# Mutations in a minibinder against a fibronectin type III-like domain

The target was a fibronectin type III-like domain-containing protein from *Rhodococcus wratislaviensis*.

Target sequence: DIHVGYRAWLRHDTDPLYPFGHGLGFTTWQWDEALRRDDALDVVLRNTGRRPGKQVVQVYAERATSVIERPERWLVGFAVTRAAPGESVRVTVALPERRFAHWTESGWETEAGDVTLHVGASLVDTPLTTTWRVR

Starting binder sequence: QSIEEIKELMEELMDMYQIMQQQAYKGGGGARKILLIGNRIFEKLALQLDDMEEEAEEEEAAAAAASQ

Folding the sequences together gives this model.
Amino acid sequence: DIHVGYRAWLRHDTDPLYPFGHGLGFTTWQWDEALRRDDALDVVLRNTGRRPGKQVVQVYAERATSVIERPERWLVGFAVTRAAPGESVRVTVALPERRFAHWTESGWETEAGDVTLHVGASLVDTPLTTTWRVR
Amino acid sequence: QSIEEIKELMEELMDMYQIMQQQAYKGGGGARKILLIGNRIFEKLALQLDDMEEEAEEEEAAAAAASQ
Repeated sequence: DIHVGYRAWLRHDTDPLYPFGHGLGFTTWQWDEALRRDDALDVVLRNTGRRPGKQVVQVYAERATSVIERPERWLVGFAVTRAAPGESVRVTVALPERRFAHWTESGWETEAGDVTLHVGASLVDTPLTTTWRVR
Repeated sequence: QSIEEIKELMEELMDMYQIMQQQAYKGGGGARKILLIGNRIFEKLALQLDDMEEEAEEEEAAAAAASQ
């Protein structure tokens, strides 16, 4: 019995259908746009619920054609924002060059080219997309 | 400052996680679950750091008000 509470916590928090930080139980969100900046995205979202909300805005990269094997998506940036009920907010999510590099025996290396960025509340809930140029 | 040191540690942890993501993919079919767990850990850390920053701001504001 010592691990019953621990196992229940792990099951809820690791269930792929209900990722932690998705905003469940607090409020709902509308994701309006993601705009490219030099080393960042400006993301606009609105708290459409009746309670104050906090959201971890997450950015994942996807690269269909690559010189190395890559996961389908990998985390490249995130930022926390807060919004009152009905409020729209603009969040700047930093995307440093390092988040697009890969580790080799010679150290960090970067593959230039375009990637697709997926922006949302979790790995599986990414309503916004844009193209990003890796230099 | 403690918050600034935590931010620096977060960047180092992101580097390590990035390597883990690449290595887990090479390991085959279980990699997605590992990535979901890792992403959740970083989400929790981001929220905790943000709470610390908010608390520090509230303490600074309260101290300023008390000195006036």

All structures and binding outcomes were predicted by computation, and none was measured.

## The middle of the two helices

The first trial, N39Y in helix 2, left predicted binding about level with the starting design, which remained the reference (the best design so far). Binder Asn39 had hydrogen-bonded to target Tyr60. The tyrosine gave up that bond but lay against target Tyr60, Leu75 and Leu123 and bonded to the Leu75 backbone. Binder Leu36 meanwhile lost contact with target Leu123, so gains and losses may have cancelled.

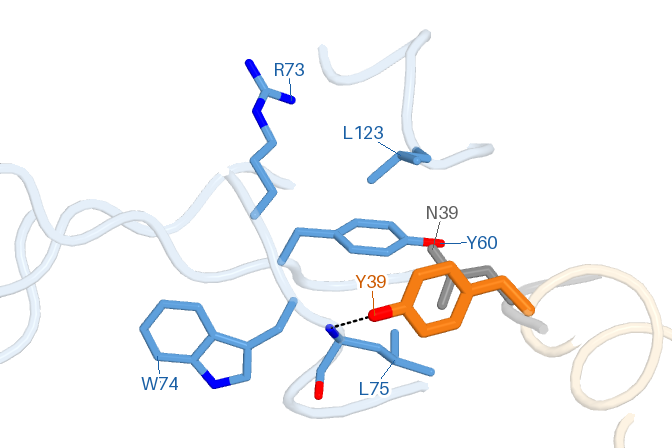
N39Y, with the old side chain in gray, the new one in orange, and target residues including Tyr60, Leu75 and Leu123 in blue. Only one of the repeated predictions is pictured each time, with dashes for its possible hydrogen bonds; the description keeps to bonds found in a majority of the models.

With K44M, also in helix 2, the design was expected to be neither a stronger nor a weaker binder. The lysine had only grazed target Trp9, Asp13 and Phe20, and the methionine found no lasting partner. Removing the charge apparently cost little at this peripheral site.

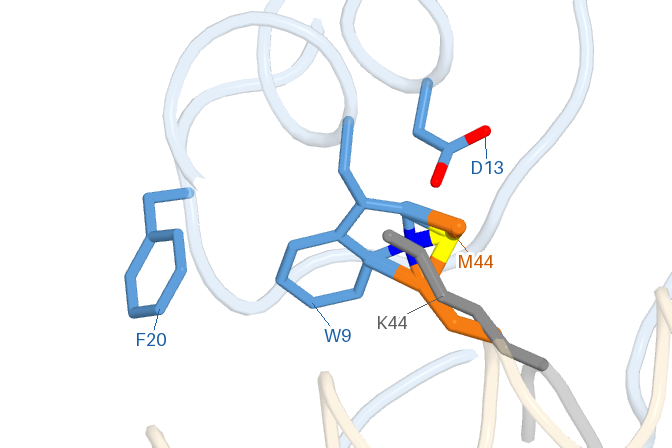
K44M with target Trp9, Asp13 and Phe20.

Q21M in helix 1 likewise made little difference to predicted binding. Binder Gln21 had lightly brushed target Pro71, Arg73, Trp74 and Leu75, whereas methionine settled against Pro71 and Trp74. A flexible nonpolar side chain suits such ring surfaces, but the closer fit brought no evident advantage in this design.

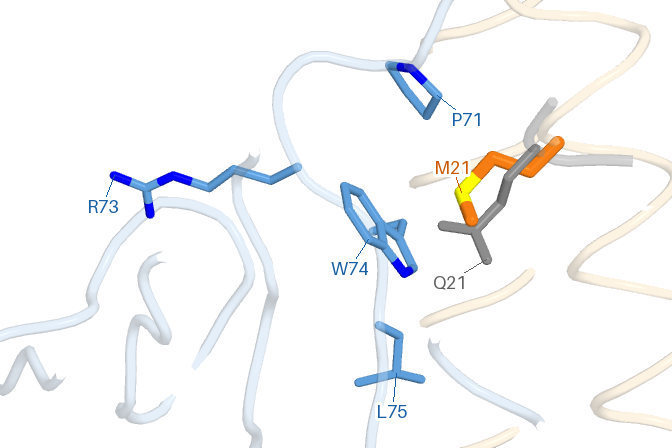
Q21M with target Pro71, Arg73, Trp74 and Leu75.

The helix 1 mutation M14V was expected to give a weaker binder. Binder Met14 had rested against target Leu75, Phe78 and Arg99, with a backbone hydrogen bond to Arg99. Valine retained only the packing with Arg99, and the binder shifted. Its short, branched side chain probably could not reach the hydrophobic patch that methionine had covered.

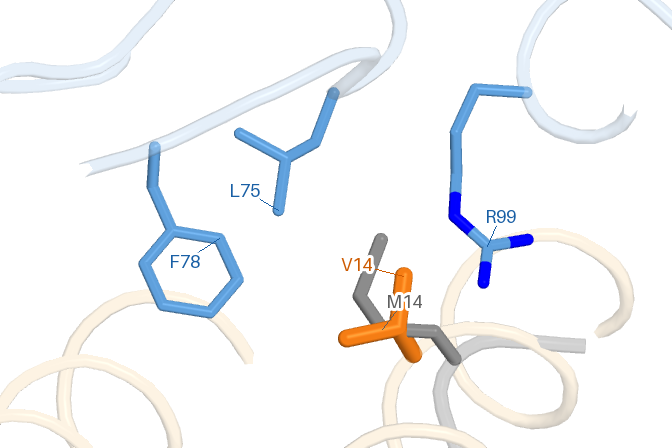
M14V with target Leu75, Phe78 and Arg99.

K44R in helix 2 yielded a binder of about the same expected strength as the reference. Arginine preserved the positive charge and made only glancing contact with target Phe20. Together with K44M, this suggested that position 44 contributed little, and the starting design stayed the reference.

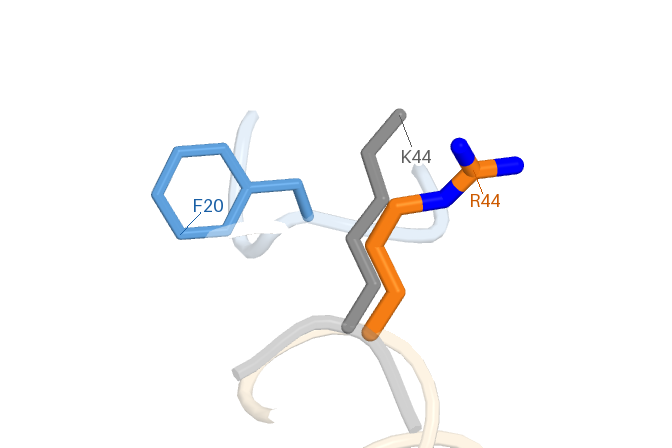
K44R with target Phe20, the old binder superimposed on the new pose.

I37K, in helix 2, was expected to give a stronger binder and became the reference. The isoleucine had had no stable contact with the target, and the lysine merely brushed target Leu17. Lysine generally tolerates solvent exposure better than isoleucine, but the contacts did not explain the gain.

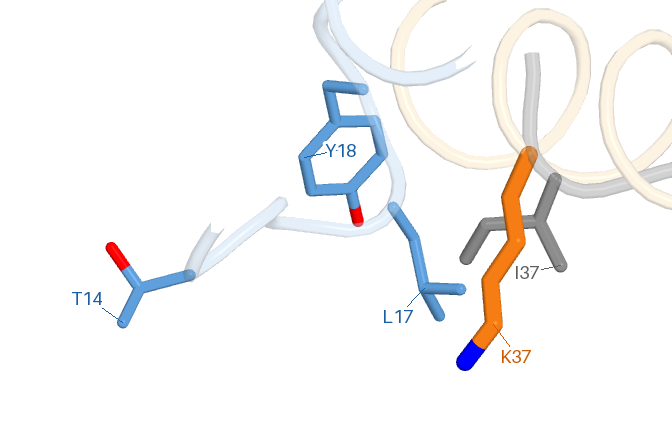
I37K with target Thr14, Leu17 and Tyr18.

On the I37K reference, M14Y weakened predicted binding. Tyrosine kept the methionine's contacts with target Leu75, Phe78 and Arg99 and added hydrogen bonds to the backbone of target Leu75, Val76 and Gly77. However, binder Asp15 lost its salt bridge to target Arg99, and binder Gln18 lost a hydrogen bond to the same side chain. With a smaller and a bulkier replacement both disfavored, the site appeared to suit the length and flexibility of methionine.

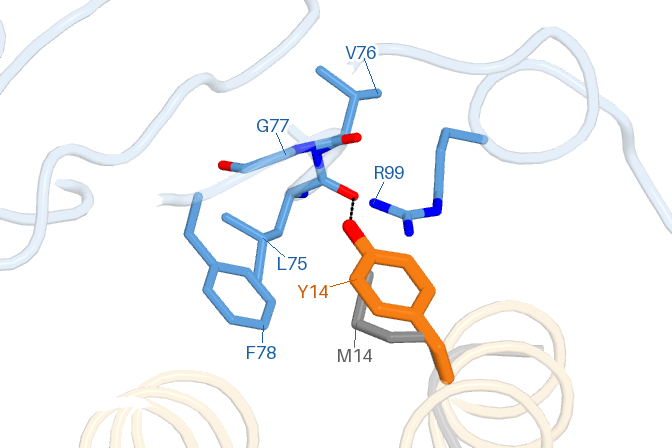
M14Y with target Leu75, Val76, Gly77, Phe78 and Arg99.

The I34M variant was expected to bind about as well as the reference and was not retained. Neither side chain at this helix 2 position engaged the target steadily. The pose moved and contacts formed elsewhere, including a hydrogen bond from binder Asn39 to target Tyr60, without a net benefit.

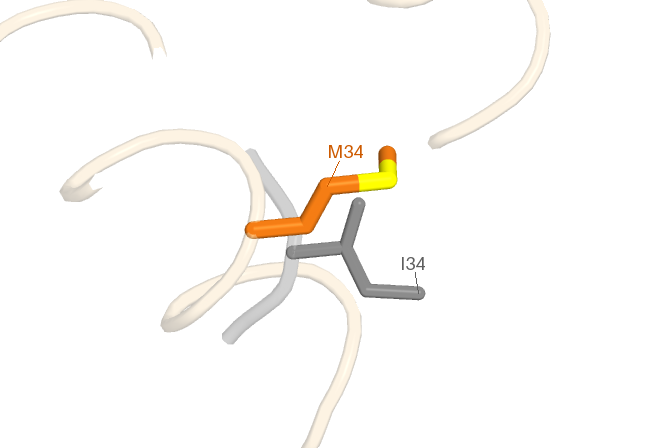
I34M, with no target residue near enough to be drawn.

## Helix 1 and its target partners

The double mutant Q18R/Q21M was expected to be a stronger binder, and both mutations joined I37K in the reference. Binder Gln18 had hydrogen-bonded to the backbone of target Arg98, Arg99 and Ala101 and touched target Trp108. Arginine, a longer side chain well suited to donating hydrogen bonds to carbonyls, bonded to the backbone of target Leu75, Arg99 and Ala101. Binder Met21 gave up the glutamine's bond to the target Leu75 backbone and contacted target Tyr60 as well as Trp74.

The binder also shifted, bringing its Leu9 against target Ile2 and its Met16 against target Tyr6. Because Q21M alone had been neutral in the starting design, the mutations may have cooperated, with arginine taking over the bond to target Leu75. This trial could not divide the credit between them.

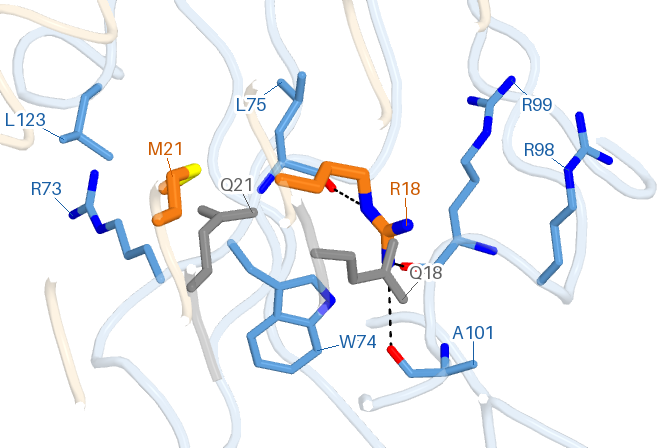
Q18R/Q21M with target residues including Trp74, Leu75, Arg98, Arg99 and Ala101.

A far weaker binder was predicted for L9Y. Binder Leu9 had lain against target Ile2 and His3, while the tyrosine contacted and hydrogen-bonded to target His12. In the altered pose, binder Met14 lost target Leu75 and Phe78, and binder Glu11 lost its salt bridge to target Arg98. The new peripheral contact seemed to come at the expense of more valuable ones.

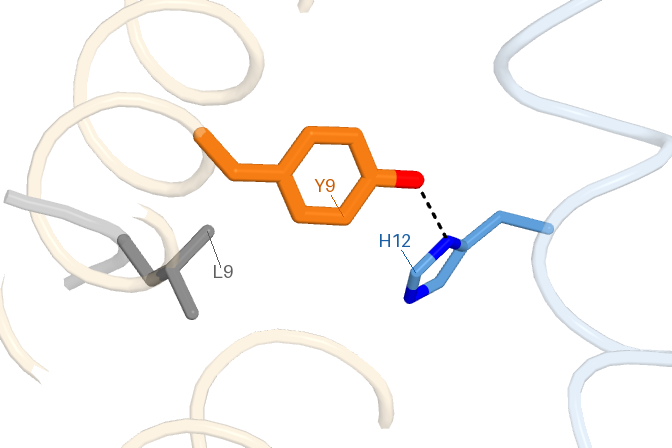
L9Y with target His12, the old binder superimposed on the new pose.

Y25R also sharply reduced predicted binding. The ring of binder Tyr25 had rested on target Pro71, a commonly favorable pairing, and arginine made no stable contact in its place. The binder moved, and its Tyr17 separated from target Tyr60. The aromatic ring may therefore have helped hold this end of helix 1 in position.

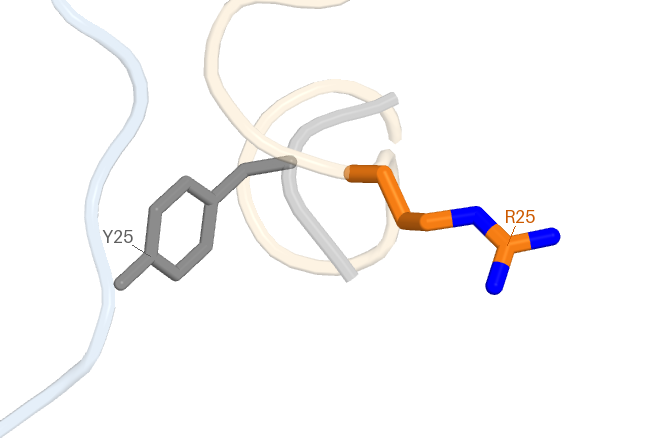
Y25R, with the old binder superimposed on the new pose and no target residue near enough to be drawn.

## The helix faces and the connecting loop

L47Q in helix 2 was expected to make a far weaker binder. Binder Leu47 had contacted target Lys54 and Val56. The mutant could not be placed reliably on the target, so its contacts were unknown. A polar amide would plausibly be a poor substitute against valine and the aliphatic stem of lysine.

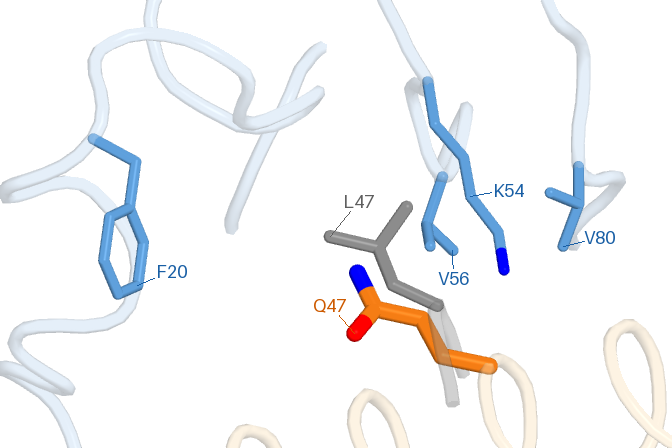
L47Q with target Phe20, Lys54, Val56 and Val80.

I19Y in helix 1 was expected to make a stronger binder and was carried into the reference. Binder Ile19 had touched target Trp108, yet the tyrosine had no persistent target partner. Elsewhere, binder Met10 regained contact with target Phe78, while binder Arg18 lost its bond to the target Ala101 backbone. The benefit may have been indirect, as these changes offered no clear explanation.

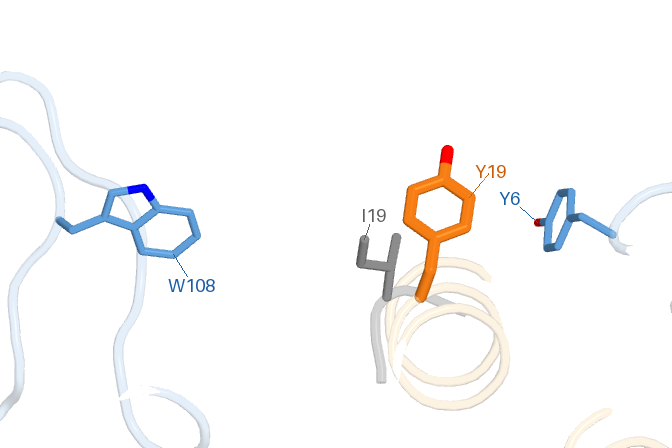
I19Y with target Tyr6 and Trp108.

Against this new reference, Y25R/G30R greatly weakened predicted binding. Binder Tyr25 had lain along target Arg70 and Pro71 and hydrogen-bonded to the Arg70 backbone, whereas arginine only skimmed that target loop. Position 30, in the binder's own loop, made no steady contact before or after. The result agreed with the earlier Y25R trial, although either mutation could have contributed.

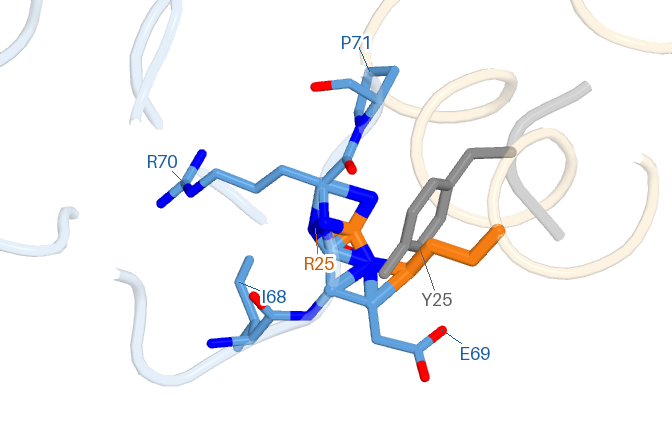
Y25R with target Ile68, Glu69, Arg70 and Pro71, the old binder superimposed on the new pose.

G30R alone was also expected to give a far weaker binder. The arginine again found no stable partner, but the pose changed: binder Tyr17 lost target Tyr60, and binder Arg18 exchanged its bond to the target Leu75 backbone for bonds to the backbone of target Arg98 and Ala101. Glycine permits backbone angles unfavorable to other residues, and the loop may have needed that freedom to position the helices.

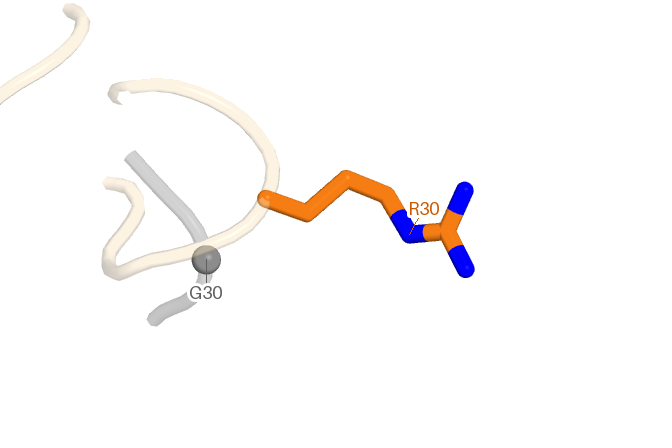
G30R, with no target residue close enough to appear.

Predicted binding fell steeply with M16L/G38A, which altered a residue in each helix. Binder Met16 had contacted target Tyr6, and binder Gly38 had grazed target Trp9. Neither replacement maintained a contact, and in the shifted pose binder Tyr17 lost its hydrogen bond to target Tyr60. The shorter reach of leucine or the added methyl of alanine could have been responsible, but neither was tested alone.

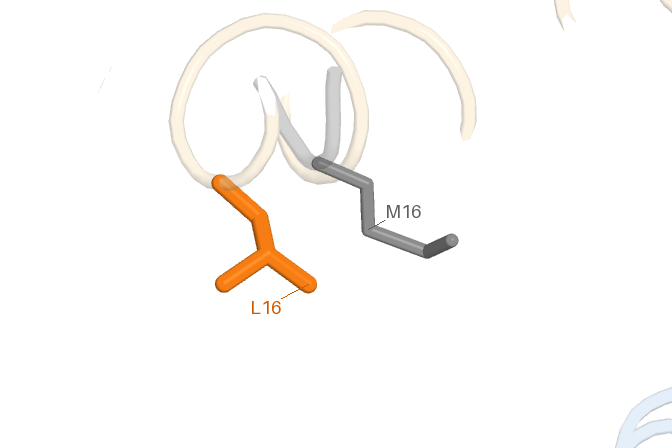
M16L, with the old binder superimposed on the new pose and no target residue close enough to appear.

## The target's basic and aromatic patches

The D50N variant, altered in helix 2, was expected to be a far weaker binder. Binder Asp50 had formed salt bridges with target Lys54 and Arg82. Asparagine stayed against target Val80 and hydrogen-bonded to Lys54, but as a neutral residue it could form no salt bridge. Since the side chains are nearly the same size, the lost negative charge was the likely cause.

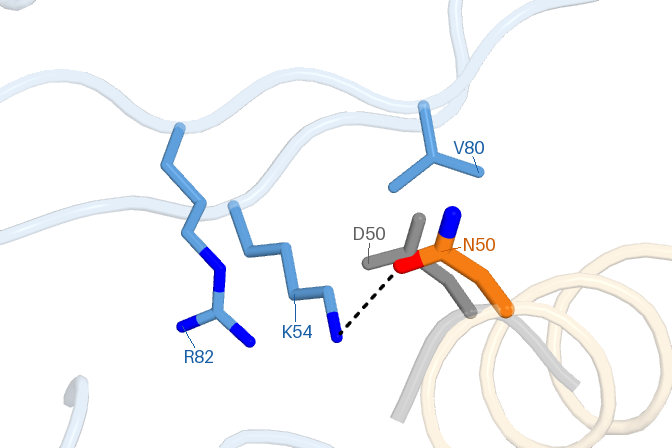
D50N with target Lys54, Val80 and Arg82.

M21Q, which restored the starting residue in helix 1, caused a large drop in predicted binding. Methionine had contacted target Tyr60 and Trp74, while glutamine sat against target Pro71 and Trp74. Binder Tyr17 also lost target Tyr60, and binder Arg18 lost its bond to the target Leu75 backbone. Binder Met21 thus appeared important in a design carrying Arg18, Tyr19 and Lys37, although it had made little difference in the starting sequence.

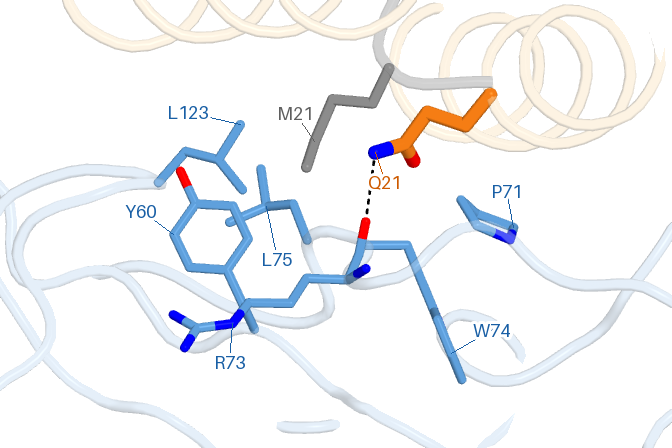
M21Q with target residues including Tyr60, Pro71, Trp74 and Leu75.

With Y17L in helix 1, the design was again expected to be a much weaker binder. Binder Tyr17 had nestled among target Trp9, Tyr60 and Leu75 and hydrogen-bonded to Tyr60. Leucine held none of these contacts, the pose shifted, and binder Met21 also parted from target Tyr60. Hydrophobicity alone seemed insufficient, although the trial did not separate the roles of the ring and its hydroxyl.

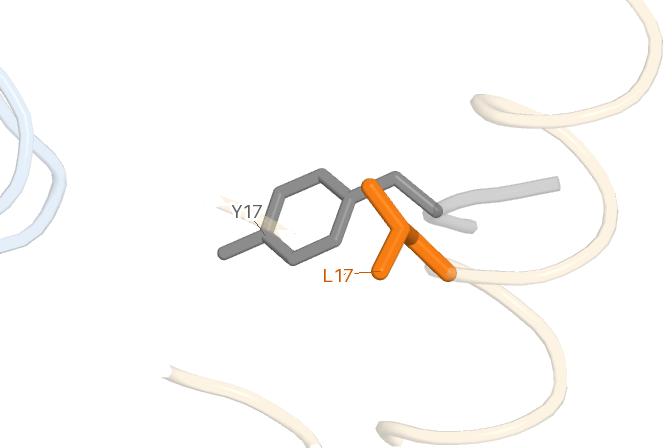
Y17L, with the old binder superimposed on the new pose and no target residue within drawing range.

## The whole interface

The best design overall carried Q18R/I19Y/Q21M/I37K. It had a confidently modelled interface and was expected to be a far stronger binder than the starting design.

Final binder sequence: QSIEEIKELMEELMDMYRYMMQQAYKGGGGARKILLKGNRIFEKLALQLDDMEEEAEEEEAAAAAASQ

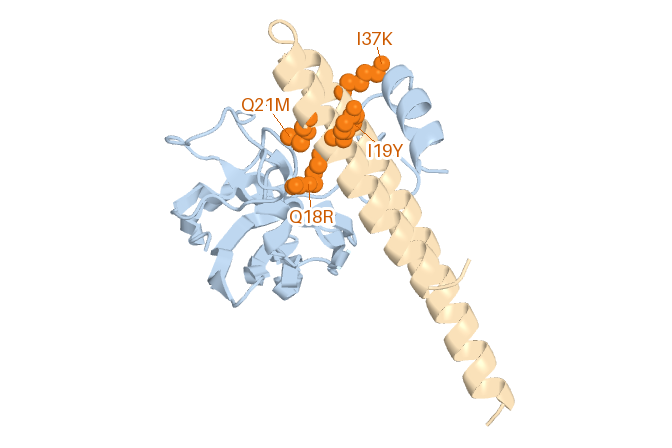
The final complex, with the target in pale blue, the binder in pale orange, and side chains that differ from the start as orange spheres.

On helix 1, the predictions favored flexible nonpolar side chains at binder positions 14 and 21, with Met14 over target Leu75 and Phe78 and Met21 against target Tyr60 and Trp74. Met21 was favored in the company of binder Arg18, a long hydrogen-bond donor reaching the target backbone. Tyrosine was preferred at position 17, beside target Trp9 and Tyr60, and at position 25, against target Pro71.

On helix 2, the predictions favored a hydrophobic residue at position 47, against target Val56, and a negative charge at position 50, facing target Lys54 and Arg82. Binder Asp51 and Glu54 joined that charged network and binder Phe42 covered target Leu75 and Phe78, but these positions were not varied. Binder Lys37, like Tyr19 on helix 1, was favored for reasons the contacts left unclear.

The predictions argued against shortening or enlarging binder Met14, removing the rings at positions 17 and 25, making position 47 polar, neutralizing position 50, or restoring Gln21 alongside Arg18. They also disfavored L9Y, G30R and M16L/G38A, each of which moved the binder and disturbed its contacts with the target surface around Tyr60, Leu75 and Phe78.